A threonine in one strand of the target, a DUF1667 domain-containing protein from Chloroflexota, pairs its backbone with a strand of an 83-residue minibinder. Around it lie polar strand residues, a methionine-bearing helix and a largely nonpolar loop.

Target: MNTTLICIVCPVSCPCDVEWTQEDGVIKVENNQCKLAFEYVEGELFDPRRMLTTSVPVDGGNWPLVSVKTHVPIPKDQMLEAMKAIEGIRAEAPIKVGDVIVPDLLGTGSDLVATRNVTTV

Starting binder: MRYYIEEQEDQLFIMILEDGKELPLTASIEKGNPEPALYHKKVLKYAKEVTLEEALQIAKEDYGLPEDYTPENLFNFVKSILQ

The predicted pose of the binder on its target:
């Protein structure tokens, strides 16, 4: 099978041409600009996952938003559903880095955690 | 297209809202590396509207994005998050 994928391992985000099969996995990668593309492409074809990073509104904080991310990557095809599940969630100050904002997001095994501190106003 | 940024200490969100879309395509820049991100349209009111050139300049100057990073690099990155 032949597929073109955008490699996001490095900032360049180059399009890669990939030859693969279900039995053999990734056979060949072309147009990649770094050697890490092979491992990225393998994951992307067989189990695509993403860290989800976003901002959530904060009540009572010195800033109106807190940056959050999933503790581990979640299935790529659940990213939009995850955003819908996060919509309408509000965090309450004070918030510390690492605080769990949403435990076990969508049952993926990944918590949505704060990535910055937000103090009370 | 409209472009927005939100700065949170050492993390920069760059949001790209295409005409007629409800979900901005987003990159989070942390320590010079783009990471997948998404943003609710409802919270863009807390973000700063900028030009694409301003967003990339801030990312390069203050967040370590490579000086030779192009608009095409950014668009390829944000498109791949959901596609």
């Amino acid at each position: 099978m032949n597929t073109t994928l955008i490699c996001i391992v490095c900032p360049v985000s180059c399009p890669c041409d990939v030859e693969w099969t279900q039995e053999d996995g990734v056979i060949k990668v072309e147009n990649n600009q770094c050697k890490l593309a092979f491992e990225y492409v393998e994951g992307e074809l067989f189990d695509p996952r993403r860290m989800l990073t976003t901002s959530v509104p904060v009540d009572g904080g010195n800033w109106p938003l807190v940056s959050v991310k999933t503790h581990v990557p979640i299935p790529k095809d659940q990213m939009l559903e995850a955003m819908k599940a996060i919509e309408g969630i509000r965090a309450e100050a004070p918030i510390k880095v690492g605080d769990v904002i949403v435990p076990d997001l969508l049952g993926t095994g990944s918590d949505l955690v704060a990535t910055r501190n937000v103090t009370t106003v | 297209m409209r472009y927005y940024i939100e700065e949170q200490e050492d993390q920069l969100f760059i949001m790209i809202l295409e005409d007629g879309k409800e979900l901005p395509l987003t990159a989070s820049i942390e320590k010079g590396n783009p990471e997948p991100a998404l943003y609710h349209k409802k919270v863009l009111k807390y973000a700063k509207e900028v030009t694409l050139e301003e967003a990339l300049q801030i990312a390069k100057e203050d967040y370590g994005l490579p000086e030779d990073y192009t608009p095409e690099n950014l668009f390829n990155f944000v498109k791949s998050i959901l596609q």

All structures and outcomes here are computed, and none comes from an assay. Each step modifies the baseline, the best design so far, and its replacements are kept only if it improves on that design. Replaced residues are always the binder's, and the residues they touch are the target's.

The first step is E9Y/P34F/H40N/I81E. His40 lies against target Met83, Ile86 and Glu87 and hydrogen-bonds to the Met83 backbone, Pro34 rests on Pro11, and Glu9 and Ile81 make only glancing contact. The variant's predicted hold is looser than the baseline's. Tyr9 meets target Arg116 and Phe34 keeps Pro11, but Asn40 hardly reaches the helix, so it may be too small.

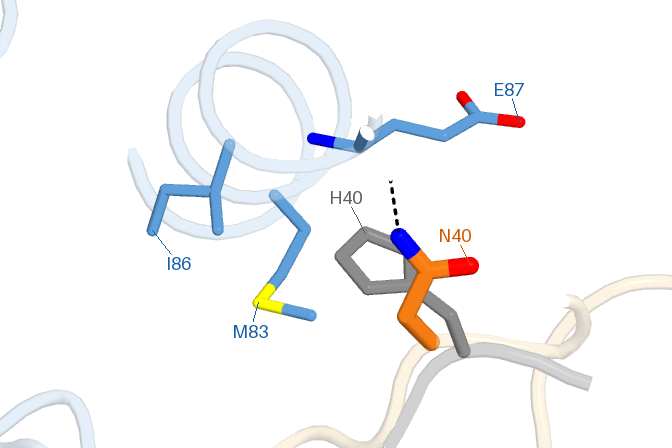
H40N, with the old side chain gray, the new one orange, and target Met83, Ile86 and Glu87 blue. Only one of the repeated predictions is pictured each time, with dashes for its possible hydrogen bonds; a bond that most other predictions lack is treated as absent in the text.

In I81E/Q83D, Ile81 starts out grazing target Arg50, Lys76 and Met79, while Gln83 bonds through its backbone to Lys76. The modelled interface is about as stable as before. Glu81 forms a salt bridge with Arg50, but Asp83 comes free and binder Leu82 leaves target Leu80, perhaps cancelling the gain.

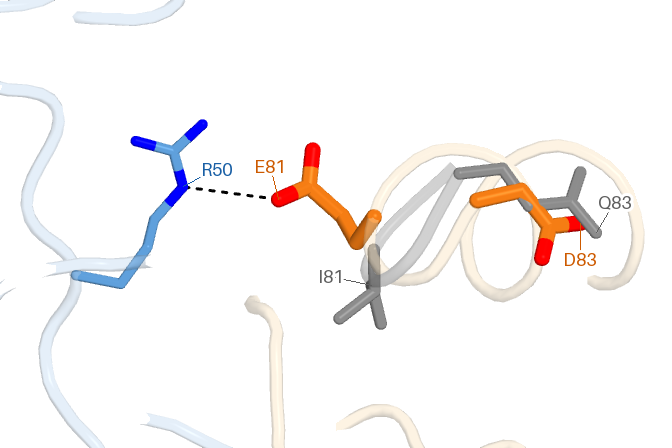
I81E/Q83D near target Arg50, with the old binder laid onto the new pose.

P36Y/A37S alters the pairing strand, where Pro36 touches target Arg50 and Ala37 touches Thr53, the threonine introduced above. This variant is predicted to bind worse. Both new residues hydrogen-bond to the Thr53 backbone, yet binder Glu6 loses target Ser55 and Leu65. The local gains may come at the expense of fit elsewhere.

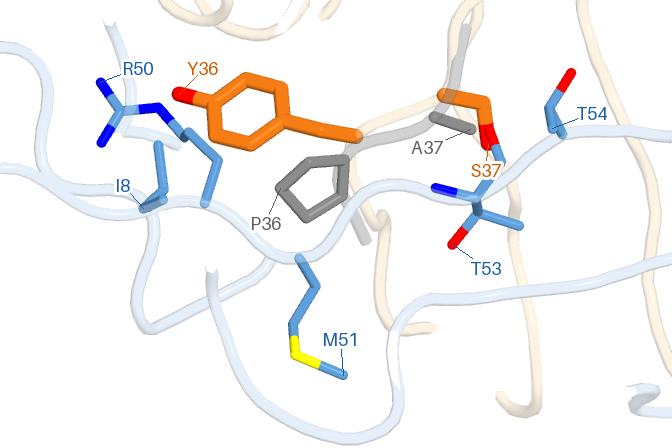
P36Y/A37S beside target Ile8, Arg50 and Thr53.

Next is E9K/A37K/L38V/S80T. Leu38 bonds through its backbone to target Thr53 and Thr54 and nestles among Leu52, Met79 and Met83. Glu9 grazes Arg116, Ala37 touches Thr53, and Ser80 meets Ile6 and Arg50. The complex is expected to form far less readily. No reliable pose emerges, so disruption of the pairing strand is only a guess.

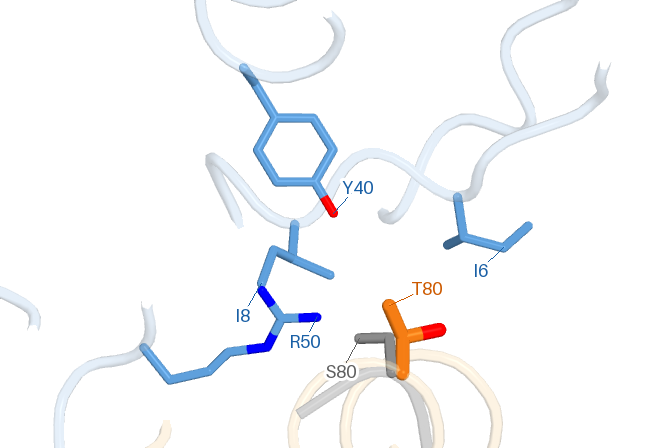
S80T with target Ile6, Ile8 and Arg50.

V43F/F77I/V78A changes two helices. Val43 sits on target Pro57 and Leu65, Phe77 sits on Ile8 and Ser13, and Val78 has no lasting partner. The computed hold is firmer, and this becomes the baseline. Phe43 covers the same nonpolar patch, plausibly more fully, Ile77 keeps Ile8, and binder Ile81 settles onto target Arg50 and Met79. No single replacement can be credited.

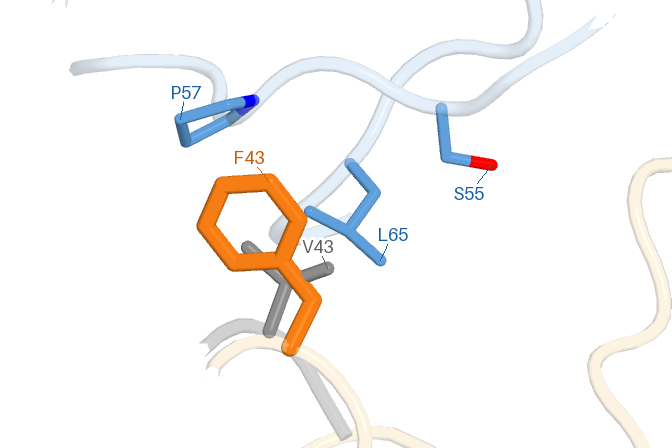
V43F against target Ser55, Pro57 and Leu65.

F13W/A37S/L38E/F43I replaces Phe13, which lies across target Thr53, Thr54 and Ser67, along with Ala37 on Thr53, Leu38 on Met79 and Met83, and Phe43 on Pro57 and Leu65. The predicted interface is much less stable, with no trustworthy pose. Burying glutamate among methionines would be costly, though the other changes may contribute.

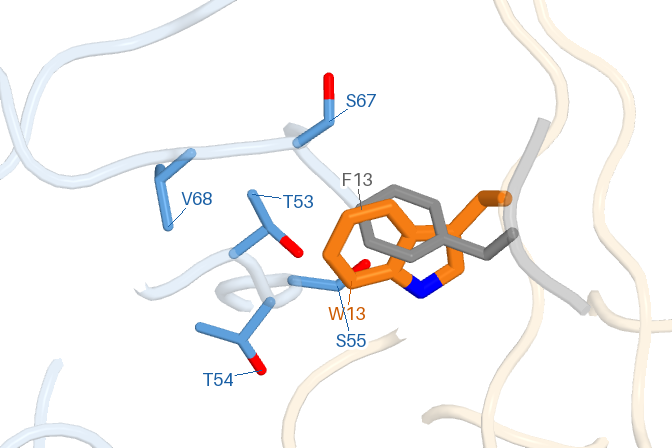
F13W near target Thr53, Thr54 and Ser67.

Before P36V/N73D, Pro36 rests on target Ile8 and Asn73 hydrogen-bonds to the Val12 backbone. The variant binds worse in the model. Val36 only brushes the target, and Asp73 has no stable contact. A likely factor is that aspartate, unlike asparagine, cannot donate a side-chain hydrogen bond to a backbone carbonyl.

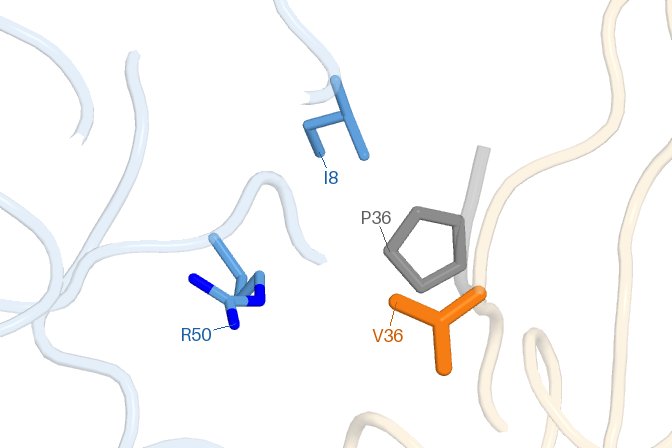
P36V with target Ile8 and Arg50.

S80K/I81V replaces Ser80, whose backbone bonds to target Arg50, and Ile81, which leans on Arg50 and Met79. The complex is expected to form about as readily. Lys80 gains a salt bridge to target Glu44 and a hydrogen bond to Tyr40. Its closeness to the positive Arg50, and the shorter reach of Val81, may offset these.

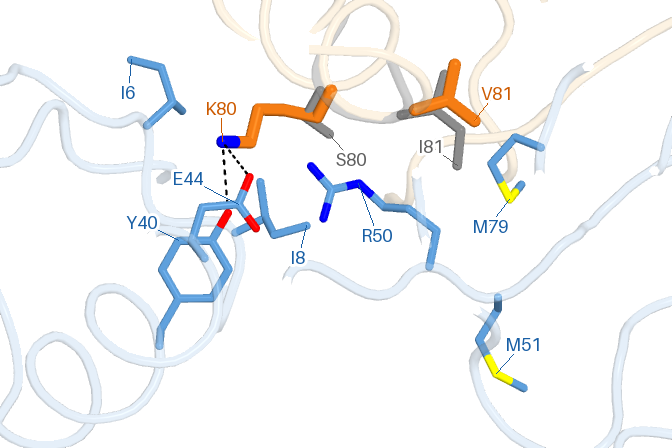
S80K/I81V among target Tyr40, Glu44, Arg50 and Met79.

F13Y/E35D concerns the ring over target Thr53, Thr54 and Ser67, and a glutamate that skims Thr53. The predicted hold is neither firmer nor looser. Tyr13 keeps the packing and adds hydrogen bonds to Ser67 and the Thr54 backbone, while Asp35 sits free. Binder Glu6, Gln8 and Gln11 lose hydrogen bonds, which suggests an even trade.

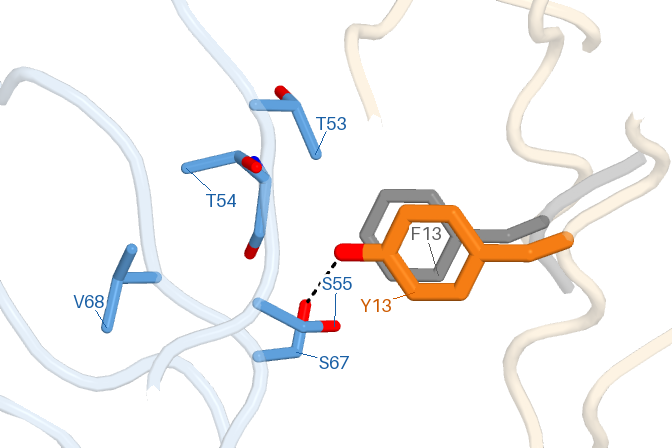
F13Y over target Thr53, Thr54 and Ser67.

In E6D/A37R/I77V, the outgoing Glu6 bonds to target Ser55 and Trp63 and touches Leu65, Ala37 meets Thr53, and Ile77 meets Ile8. The modelled interface is far less stable. The binder shifts, Asp6 and Arg37 find no lasting partners, and Val77 moves to Pro11. Aspartate may be too short here, or arginine too bulky.

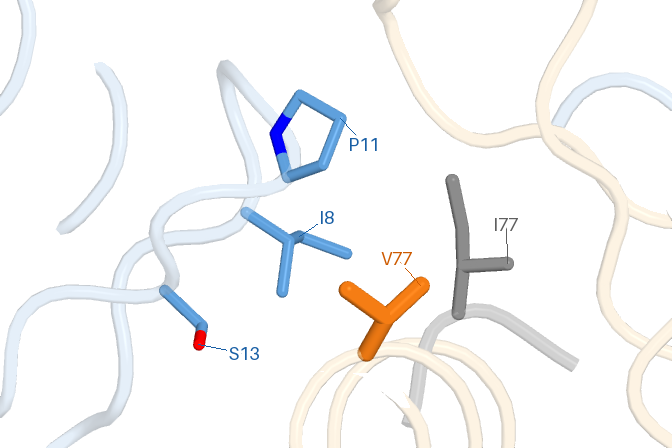
I77V near target Ile8, Pro11 and Ser13.

E7K/L38H replaces Glu7, in faint contact with target Trp63 and Arg116, and Leu38, set against Met79 and Met83. Binding is predicted to be worse than the baseline's. Lys7 stays peripheral. His38 preserves the strand pairing and adds a bond to Thr54 but gives up Met79, so a polar ring probably suits this greasy spot less well.

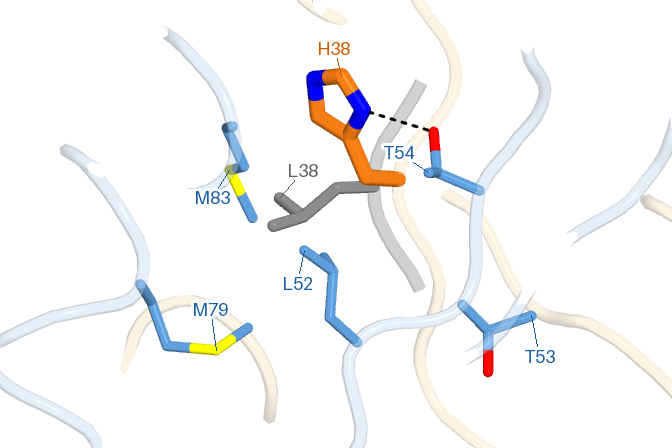
L38H among target Thr53, Thr54, Met79 and Met83.

E30K/H40W changes Glu30, which has no settled contact, and His40, which lies on target Met83 and Glu87 and bonds to the Met83 backbone. The complex is expected to form more readily, and both replacements join the baseline. Lys30 reaches the backbone of target Thr115, while Trp40 keeps the packing without the hydrogen bond. The new bond, the broader ring or both could explain the gain.

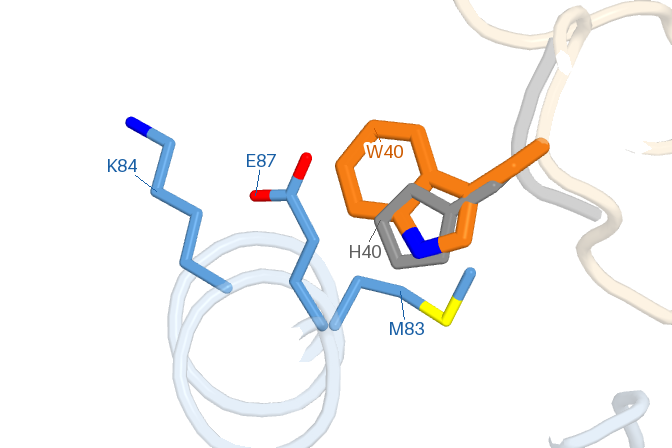
H40W against target Met83, Lys84 and Glu87.

Q8M/F13H follows. Gln8 hydrogen-bonds to target Ser55 and the Ser67 backbone and touches Val66 and Arg116, while Phe13 covers Thr53, Thr54 and Ser67. The computed hold is looser. Met8 retains only Arg116 and His13 disengages, so lost hydrogen bonding and lost aromatic packing are both plausible causes.

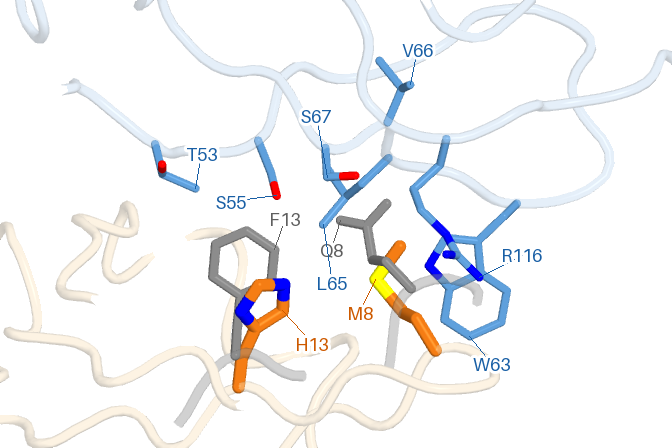
Q8M/F13H with target Thr53, Ser55, Ser67 and Arg116.

Before P24L/K42E/Y69F/I81P, Pro24 has no regular partner, Lys42 forms a salt bridge with target Glu87, Tyr69 rests on Pro11, and Ile81 touches Arg50 and Met79. The predicted interface is more stable, making this the baseline. Leu24 and Glu42 lack lasting contacts, Phe69 keeps Pro11, and Pro81 keeps Met79. The benefit may be indirect, since binder Leu23 now meets target Met83 and binder Tyr39 gains contacts with Thr54 and Ser55.

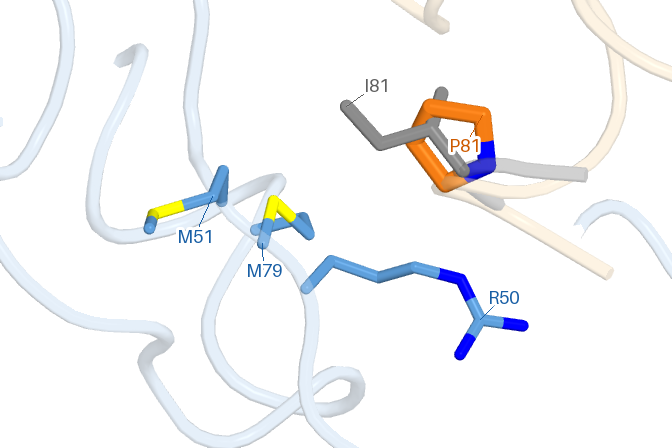
I81P beside target Arg50, Met51 and Met79.

S80A/L82A trims Ser80, bonded through its backbone to target Arg50, and Leu82, which touches target Leu80. The variant is predicted to bind about equally well. Ala80 merely grazes Lys76 and Ala82 lets go, suggesting that these contacts near the binder's tail contribute little.

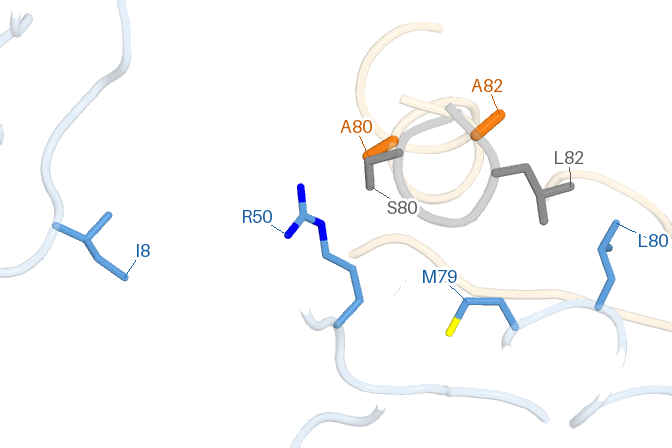
S80A/L82A near target Arg50, Met79 and Leu80.

Q8L/I77Q replaces Gln8, now hydrogen-bonded to target Ser55, Arg116 and the Ser67 backbone, and Ile77, which just reaches Ile8. The complex is expected to form much less readily. Leu8 lies against Trp63 and Arg116, and Gln77 has no firm contact. Leucine cannot reproduce the amide's hydrogen bonds, which probably accounts for part of the loss.

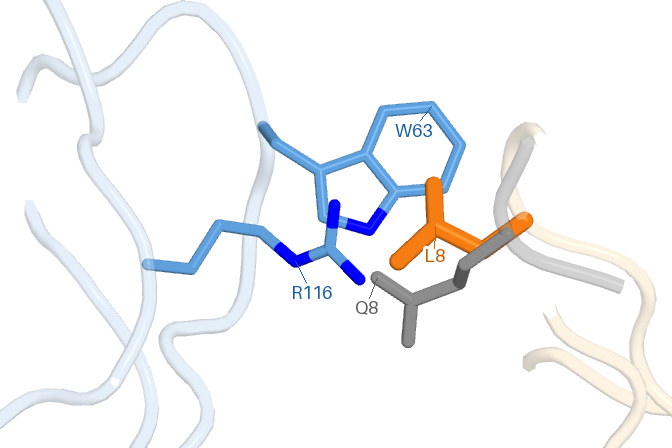
Q8L by target Trp63 and Arg116, with the old binder laid onto the new pose.

Q8F/P81I changes the same hydrogen-bonded glutamine and restores isoleucine where Pro81 touches target Met79. The modelled hold is looser. Ile81 keeps Met79, while Phe8 rests on Trp63 and Arg116. Nonpolar packing again seems a poor substitute for the glutamine's bonds.

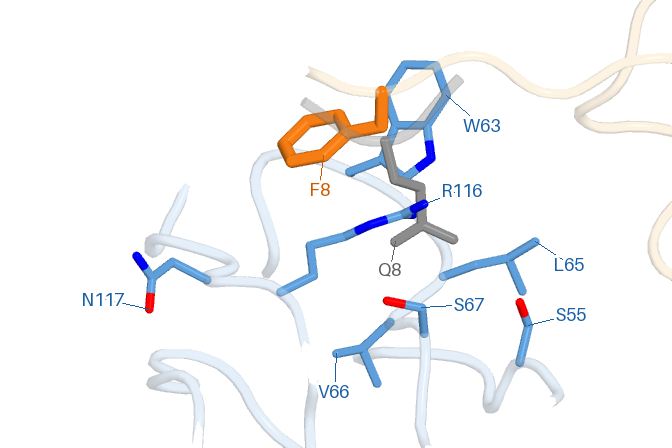
Q8F among target Ser55, Trp63, Ser67 and Arg116.

Going into E6P/E35D, Glu6 bonds to target Trp63 and touches Leu65, and Glu35 forms a salt bridge with Lys69. The predicted interface is far less stable, and the binder cannot be placed reliably. E35D appeared earlier in a neutral step, albeit on another baseline, so suspicion falls on proline, which lacks the backbone NH that strands use to pair.

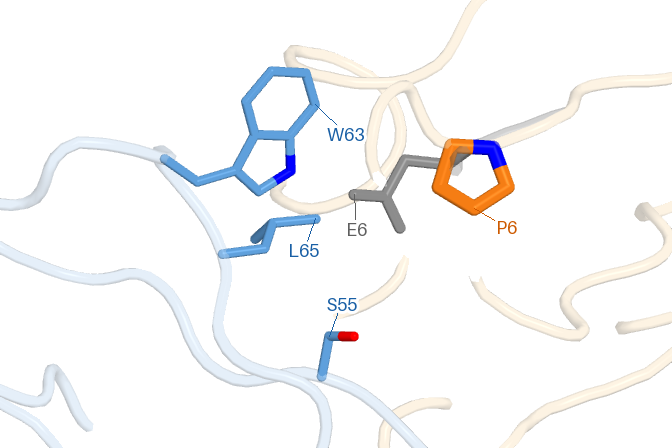
E6P near target Ser55, Trp63 and Leu65, with the variant laid onto the earlier design's pose.

Q8V/L38V/N76H/L82I replaces Gln8 at target Ser55, Ser67 and Arg116, the strand-pairing Leu38 on Met83, Asn76 on Ile6, and Leu82 on Leu80. The variant is predicted to bind far worse. Val38 keeps its pairing and packing and Ile82 moves to Met79, but His76 disengages and Val8 scarcely reaches Arg116. Losing the glutamine is a likely contributor.

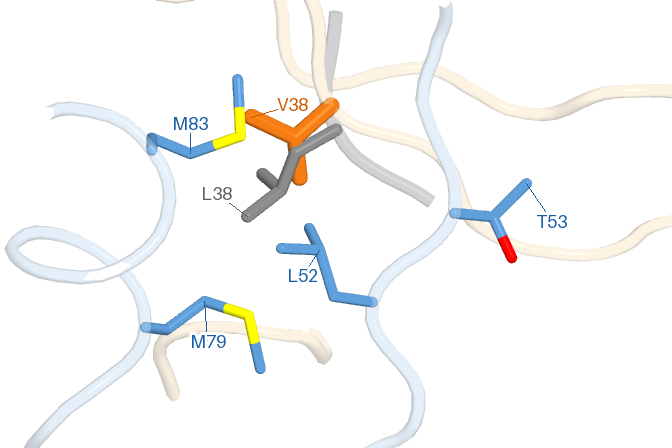
L38V beside target Leu52, Thr53 and Met83.

The best design overall carries P24L/E30K/H40W/K42E/V43F/Y69F/F77I/V78A/I81P. It is predicted to bind far better than the start, and its interface is modelled with confidence.

Final binder: MRYYIEEQEDQLFIMILEDGKELLLTASIKKGNPEPALYWKEFLKYAKEVTLEEALQIAKEDYGLPEDFTPENLFNIAKSPLQ

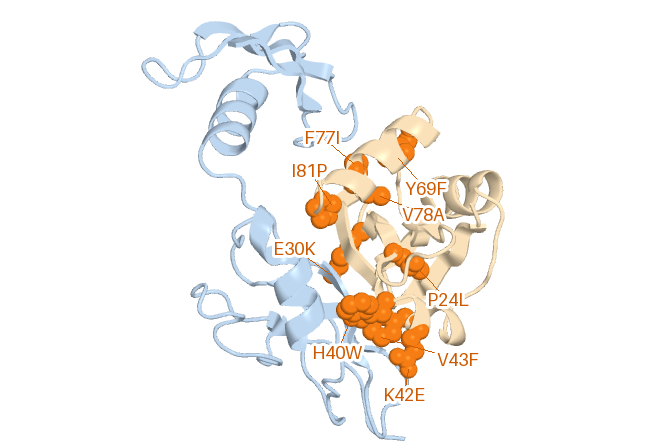
The final complex, with the target pale blue, the binder pale orange, and side chains that differ from the start as orange spheres.

The predictions favor a binder that pairs a strand with target Thr53 and Thr54, with leucine at binder position 38 facing target Met83 and the compact Pro36 and Ala37 before it. They also favor Gln8 hydrogen-bonding to target Ser55, Ser67 and Arg116, Glu6 reaching Trp63 and Leu65, and phenylalanine or tyrosine at binder position 13. Large aromatics appear to suit the flanks, with binder Trp40 on the target's Met83 helix and Phe43 on target Pro57 and Leu65. Because every step combines replacements, these preferences remain inferences.

On the binder, the predictions argue against nonpolar residues at 8, proline or aspartate at 6, larger residues at 37, polar residues or valine at 38, and a small side chain at 40. Positions 80 to 83 seem more forgiving, although the variants that add salt bridges there show no net predicted gain.